Researcher: The target is phenolic acid decarboxylase from Bacillus, possibly just one domain, and the design is a 64-residue minibinder.

Target sequence: MTKQGRPHAAMISAGEILAVSSTNLRIALWKNTTTVKSLLHSGQALFIAWHGGAAYYVTLECEALPPLKEAKYERERFSCRVISVKEDRAKYADLTSGPAIQLHEPESVLKRWSETLEELKQ

Starting binder: QNPFEKTVVVVDPKGKPQLVARARYDPKSNVVEGFGFLVNPYYPPPDAADADDDDDQFAADAAQ

This is the structural model for those sequences.
């Protein structure tokens, strides 16, 4: 019998995901990582985010996009179809925040994120 | 002065457009909010334990 897959999680930044339509997201992931290997294998992902007092669970089916001819970053890009969206909200409270980070070098990080989003559009 | 601002809106196939994520950079604190997680099934290689302790997305997203 083949072994079943194990859950794997990775935090991704706002500079690595783009909604290209209401039903399609694109995600840029660093090559040669467990996240990329797993996504190439299964095509299945759950995107988890927090907004407006609730958590959102977005079920995705993903396919690799063709490599860019002149890419600045070693990213595997994926086209991901939205299968479903689930809201998770407590009756007794509103979620006040998700994760946040403080940037050590904001100019370089914001530039890299902007360039990554531009590559995602191609 | 050049704030990074990004929203992610998706349509549930059964419903209305849903704003599911918003990222915002605050230049006073250098804080960015609006990170997310990607969860997927992982199938380890069958022949050997992978002793390579690879960074994944967040740890690998260092300045180049």
């Amino acid at each position: 019998m083949t072994k079943q897959g194990r859950p794997h999680a990775a935090m991704i930044s706002a500079g690595e995901i783009l909604a290209v339509s209401s039903t399609n997201l694109r995600i840029a992931l660093w090559k040669n990582t467990t996240t990329v290997k797993s996504l190439l294998h299964s095509g299945q992902a759950l995107f988890i985010a927090w907004h407006g007092g609730a958590a959102y669970y977005v079920t995705l089916e993903c396919e690799a996009l063709p490599p860019l001819k002149e890419a600045k970053y070693e990213r595997e890009r994926f086209s991901c179809r939205v299968i479903s969206v689930k809201e998770d909200r407590a009756k007794y409270a509103d979620l006040t925040s998700g994760p946040a980070i403080q940037l050590h070098e904001p100019e370089s990080v914001l530039k890299r994120w902007s360039e990554t989003l531009e590559e995602l559009k191609q | 002065q050049n704030p990074f601002e990004k929203t992610v809106v998706v349509v549930d196939p059964k419903g209305k457009p849903q704003l599911v994520a918003r990222a915002r950079y605050d230049p006073k604190s250098n804080v960015v909010e609006g990170f997310g997680f990607l969860v997927n099934p992982y199938y380890p290689p069958p022949d050997a334990a992978d002793a390579d302790d690879d960074d994944d997305q967040f740890a690998a997203d260092a300045a180049q």

What is the site like?

Modeller: It spans target strands, including Arg6 to Ile12 and Gln44 to His51, and helical residues such as Leu110 and Trp113. All structures and outcomes here are computed, not measured. Replaced residues are the binder's, and their contact partners are the target's. Each variant is compared with the reference, the best design so far.

Researcher: Estimate whether p.Tyr25Ser/p.Val32Leu/p.Tyr43Gln improves, impairs or maintains binding.

Modeller: It likely impairs binding greatly. Tyr25 lay against Leu103, Pro106 and Leu110, Val32 against Leu103 and Trp113, and Tyr43 against His41. Losing two aromatic rings may matter, but the variant cannot be placed reliably.

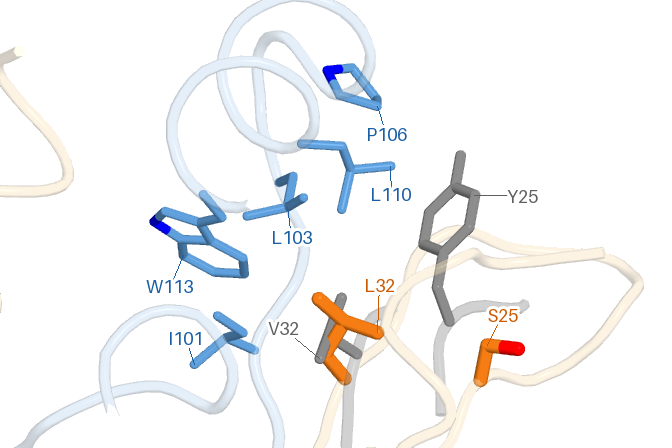
Replacements p.Tyr25Ser/p.Val32Leu near target Leu103, Leu110 and Trp113, with old side chains gray, new ones orange and target residues blue. Here and below, any dashes link polar atoms that lie close in one sampled model; only those that persist from model to model count as bonds in the text.

Researcher: Is p.Val11Ile/p.Ala23Gly an improvement over the reference?

Modeller: No, it is predicted to be on par. Ile11 loses valine's backbone hydrogen bond with Ser22, and position 23 only grazes Ala14 either way. The reference stays.

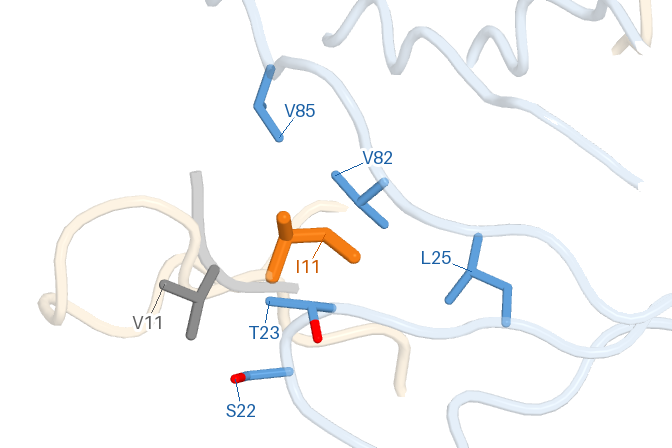
Replacement p.Val11Ile near target Ser22 and Val85.

Researcher: Is p.Asn30Arg/p.Phe35Gln/p.Asp61Glu predicted to improve on the reference?

Modeller: Yes, and it becomes the reference. Arg30 adds hydrogen bonds to the Leu103 and His104 backbone. Gln35 gives up Trp113 but bonds to Ser13 and Ala14, suggesting that this loop suits a polar group. Glu61 keeps a salt bridge with Arg112 and loses one with Arg75. The credit cannot be divided.

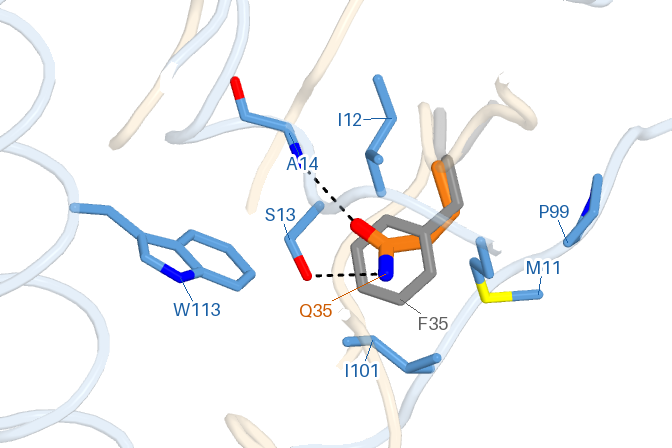
Replacement p.Phe35Gln near target Ser13, Ala14 and Trp113.

Researcher: Is p.Val11Thr/p.Phe37Tyr/p.Glu61Lys an upgrade?

Modeller: Yes, a predicted upgrade, and the new reference. Thr11's hydroxyl adds a hydrogen bond to Ser22, and Tyr37 reaches Pro99 while retaining Ala10, Met11 and Trp50. Lys61 makes no lasting contact, giving up the Arg112 salt bridge but also a possible repulsion from Glu16.

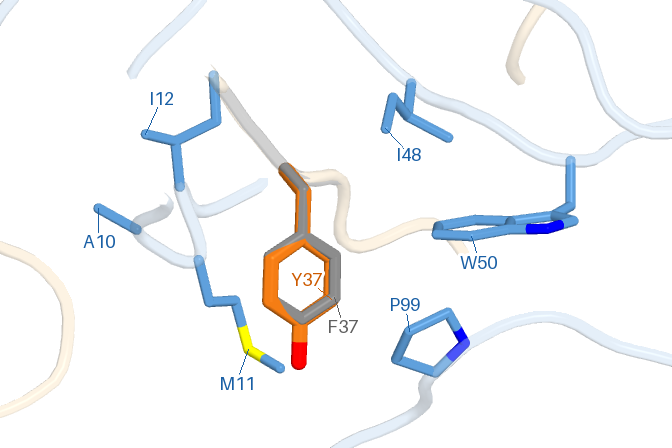
Replacement p.Phe37Tyr near target Met11, Trp50 and Pro99.

Researcher: Estimate how p.Asn40Arg/p.Pro41Ile/p.Asp56Arg affects binding.

Modeller: It likely impairs binding. Arg40 gains hydrogen bonds, but Ile41 leaves Ser42 and Gln44, and Arg56 loses aspartate's bonds to His8, Thr34 and Thr35. That polar cluster may need a short hydrogen-bond acceptor.

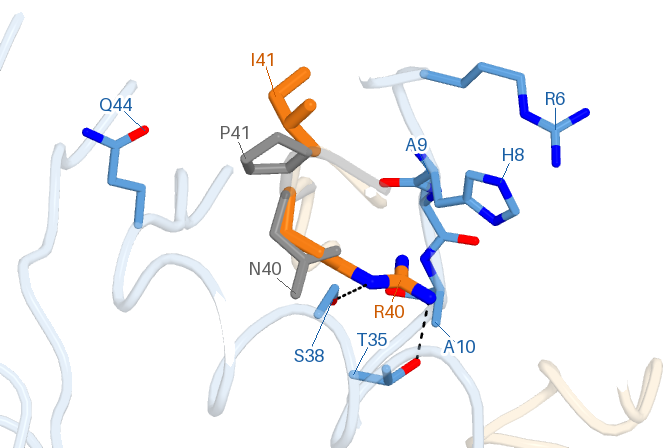
Replacements p.Asn40Arg/p.Pro41Ile near target His8, Thr35 and Gln44.

Researcher: Does p.Leu19Met/p.Gly36Val improve on the reference?

Modeller: No, the prediction is on par. Met19 moves from His51 toward Phe47 and Tyr56, while Val36 keeps its backbone bond with Ile12 and adds Phe47 and Ala49. Losses elsewhere, including Thr11's added bond to Ser22, may offset this nonpolar packing.

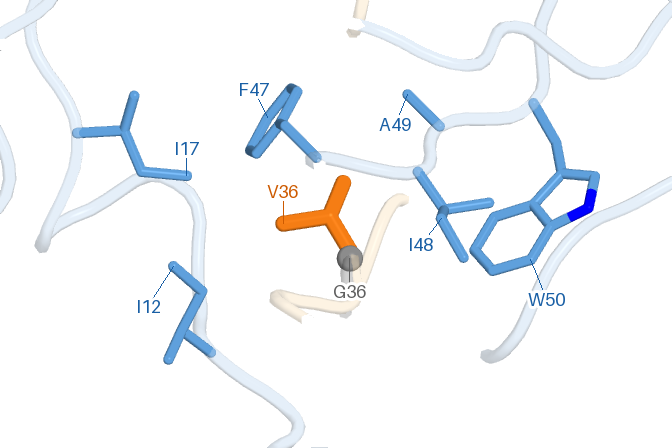
Replacement p.Gly36Val near target Ile12, Phe47 and Ala49.

Researcher: Is p.Phe4Leu/p.Val20Gly/p.Gln35Lys predicted to be an improvement?

Modeller: No, a large step backward. Phe4 nestled among Ala14, Leu110, Trp113 and Leu117, Val20 met Tyr56 and Val58, and Gln35 bonded to Ser13. Shrinking two hydrophobic anchors could explain it, though no trustworthy arrangement emerges to inspect.

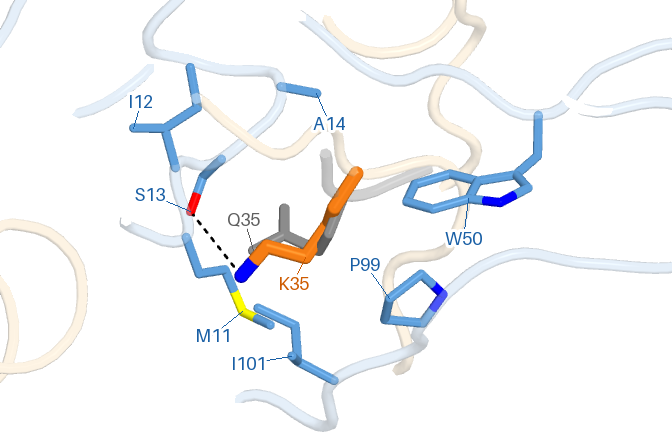
Replacement p.Gln35Lys near target Met11, Ser13 and Pro99.

Researcher: Is p.Val31Trp/p.Leu38Ser/p.Tyr43Ala an upgrade?

Modeller: No, a large predicted downgrade. Leu38 sat among Ile12, Ile27, Leu29, Ala45 and Phe47. Serine abandons that greasy pocket, and its backbone pairing switches from Ala10 to Ile48. Ala43 loses His41, while Trp31 adds Ala100 and Ile101. The emptied pocket is a plausible cause, though not isolated.

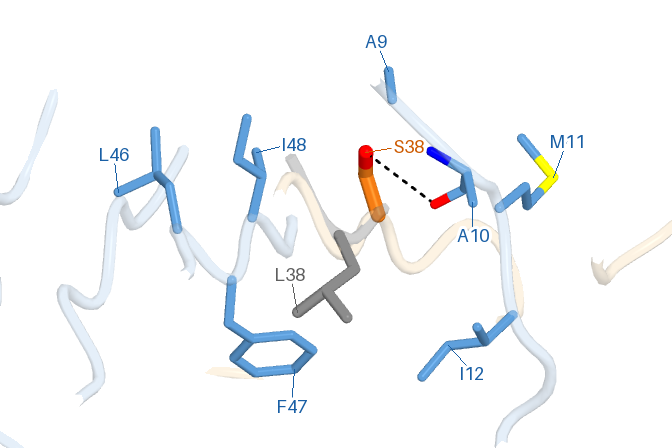
Replacement p.Leu38Ser near target Ala10, Ile12 and Ile48.

Researcher: Estimate the effect of p.Ala23Ile/p.Pro41Val/p.Pro44Val.

Modeller: It likely impairs binding. Ile23 still meets Ala14 and Val44 rests on Arg6, but Val41 trades Ser42 and Gln44 for His8. Elsewhere, binder Phe4 and Lys6 lose Leu117, which may contribute.

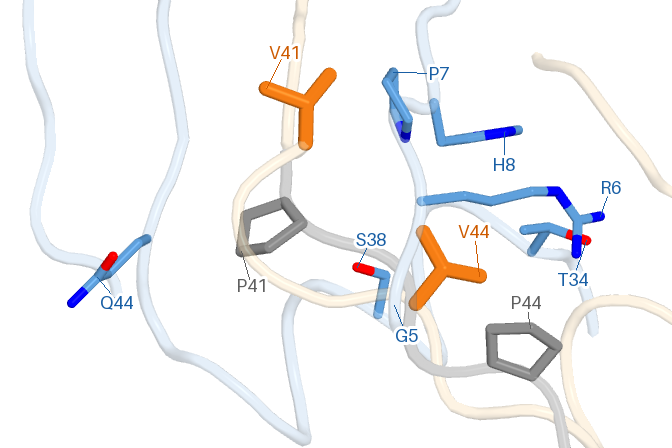
Replacements p.Pro41Val/p.Pro44Val near target Arg6, His8 and Gln44.

Researcher: Is p.Gln18Phe/p.Phe58Leu an improvement over the reference?

Modeller: No, it is a predicted step backward. Phe18 gains Val85 but cannot make glutamine's hydrogen bond to Tyr56. The smaller Leu58 keeps Met11 and loses Ile101. Either loss could matter.

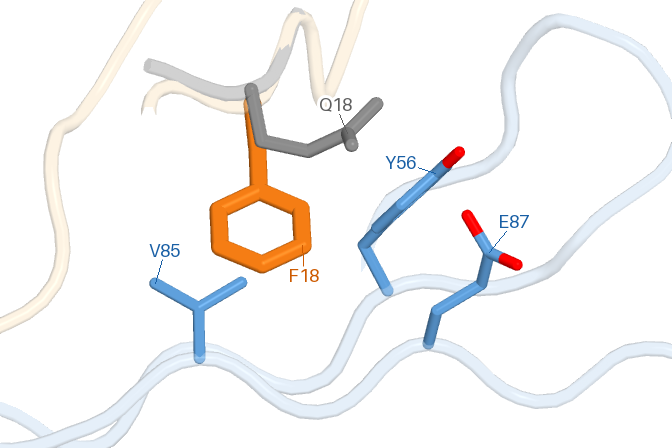
Replacement p.Gln18Phe near target Tyr56 and Val85.

Researcher: Is p.Asn2Leu/p.Asn40Val predicted to improve on the reference?

Modeller: Yes, and it takes over as the reference. Asn2 hardly reached Leu110, whereas Leu2 lies against it and Glu107. Val40 loses a hydrogen bond to Thr35 but keeps its backbone pairing with His8 and fits against His8, Ser38 and Ala45. Nonpolar packing may suit either spot, or both.

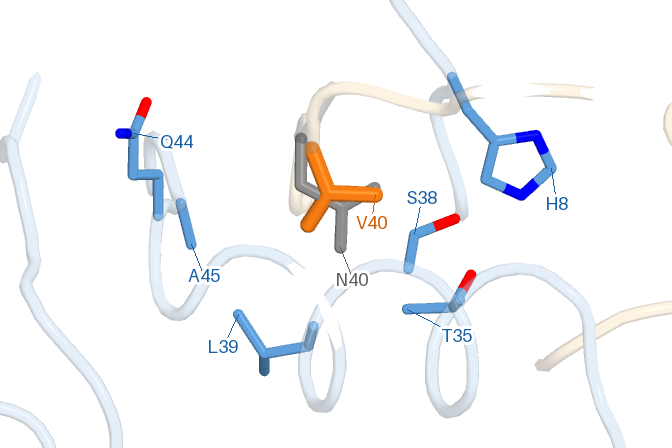
Replacement p.Asn40Val near target His8, Ser38 and Ala45.

Researcher: Is p.Ala21Tyr/p.Tyr37Val an upgrade?

Modeller: No, more of a predicted sidegrade. Tyr21 reaches Phe47 and Ala49 and bonds to the Ala14 backbone. Val37 keeps Ile48 and Trp50 but loses Ala10 and Met11. Gain and loss may cancel.

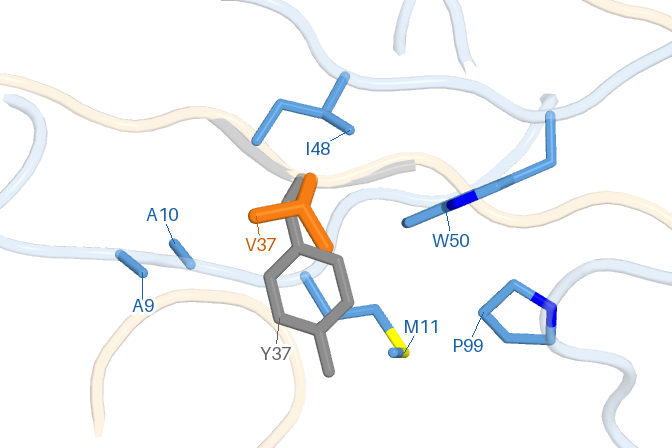
Replacement p.Tyr37Val near target Ala10, Met11 and Trp50.

Researcher: Estimate how p.Val32Ala/p.Gly34Tyr/p.Tyr42Phe affects binding.

Modeller: It likely impairs binding. Ala32 loses side-chain contact with Ile101 and Leu103. Tyr34 covers Met11 and Ile101, perhaps displacing binder Gln35, which loses both. Phe42 keeps its backbone pairing with Arg6 and adds Lys3 and His8.

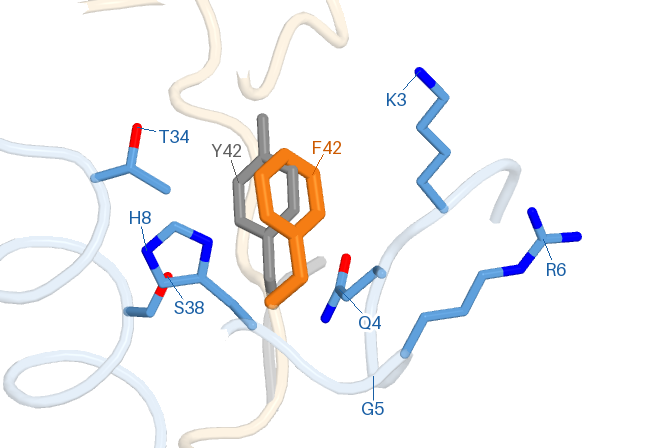
Replacement p.Tyr42Phe near target Lys3, Arg6 and His8.

Researcher: Does p.Pro17Glu/p.Pro41Glu/p.Lys61Glu improve on the reference?

Modeller: No, it is a predicted step backward. Position 17 stays clear of the target, and Glu41 leaves Gln44 for Gly5. Glu61 restores the Arg112 salt bridge but sits near the like-charged Glu16 again.

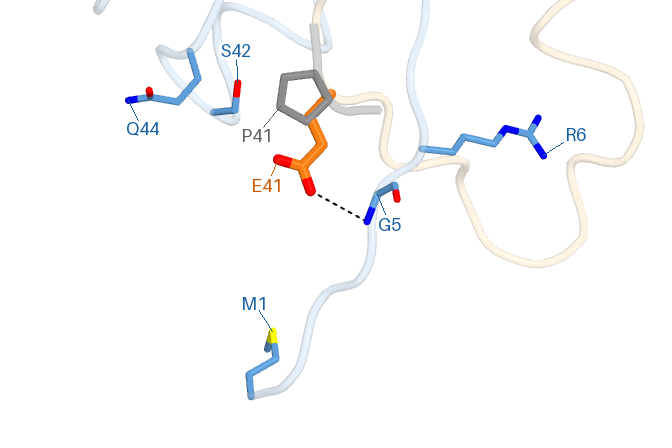
Replacement p.Pro41Glu near target Gly5 and Gln44.

Researcher: Is p.Leu19Phe/p.Pro41Val predicted to be an improvement?

Modeller: No, a step backward. Phe19 meets His51 as leucine did, Val41 shifts from Gln44 to Gly5, and binder Gln18 loses its bond to Tyr56. Every variant replacing Pro41 loses Gln44 and fares worse, so its rigid ring may position the strand, although it never changes alone.

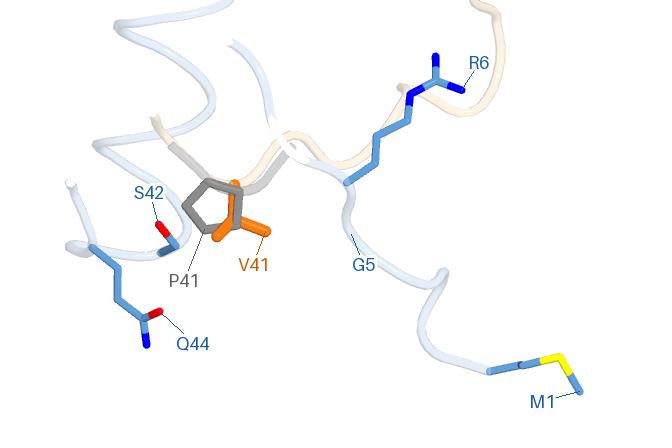
Replacement p.Pro41Val near target Gly5 and Gln44.

Researcher: Is p.Lys6Asn/p.Tyr42Leu an upgrade?

Modeller: No, a predicted sidegrade. Asn6 preserves lysine's bonds to the Ala14 and Ile17 backbone, so charge seems dispensable there. Leu42 keeps its backbone pairing with Arg6 while exchanging Thr34 for His8.

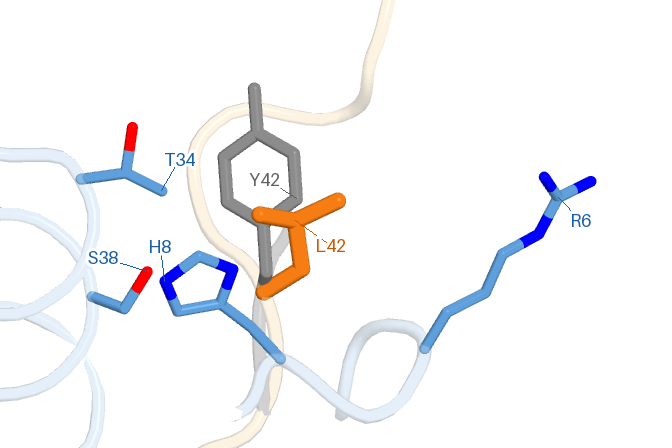
Replacement p.Tyr42Leu near target Arg6, His8 and Thr34.

Researcher: Which design is best overall?

Modeller: The current reference, carrying p.Asn2Leu/p.Val11Thr/p.Asn30Arg/p.Phe35Gln/p.Phe37Tyr/p.Asn40Val/p.Asp61Lys. It is predicted to bind far better than the start, with a confidently modelled interface.

Final binder: QLPFEKTVVVTDPKGKPQLVARARYDPKSRVVEGQGYLVVPYYPPPDAADADDDDDQFAAKAAQ

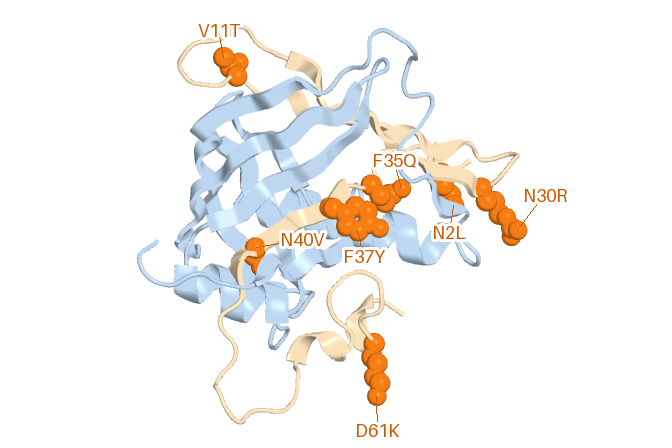
The final complex, target pale blue and binder pale orange, with side chains that differ from the start as orange spheres.

Researcher: What does this target want from a binder?

Modeller: The predictions favor backbone pairing, with binder positions 36 to 42 running between the target's Arg6 to Ile12 strand and its Leu46 and Ile48, and positions 30 and 32 joining target Leu103 and Ile101.

They favor hydrophobic binder side chains around that frame: Leu38 in its pocket, Leu2, Phe4, Tyr25 and Val32 around target Leu110 and Trp113, Val20 on target Tyr56, Phe58 on target Met11 and Ile101, and a compact Val40. Polar groups suit binder Thr11, Gln18, Gln35 and Asp56, each with a hydrogen-bond partner, while positions 6 and 42 appear tolerant.

Because the replacements come in groups, each preference is an inference. With that caution, the predictions argue against shrinking the hydrophobic anchors, replacing binder Pro41, reversing the charge of binder Asp56, or assuming that extra contacts alone make a better design.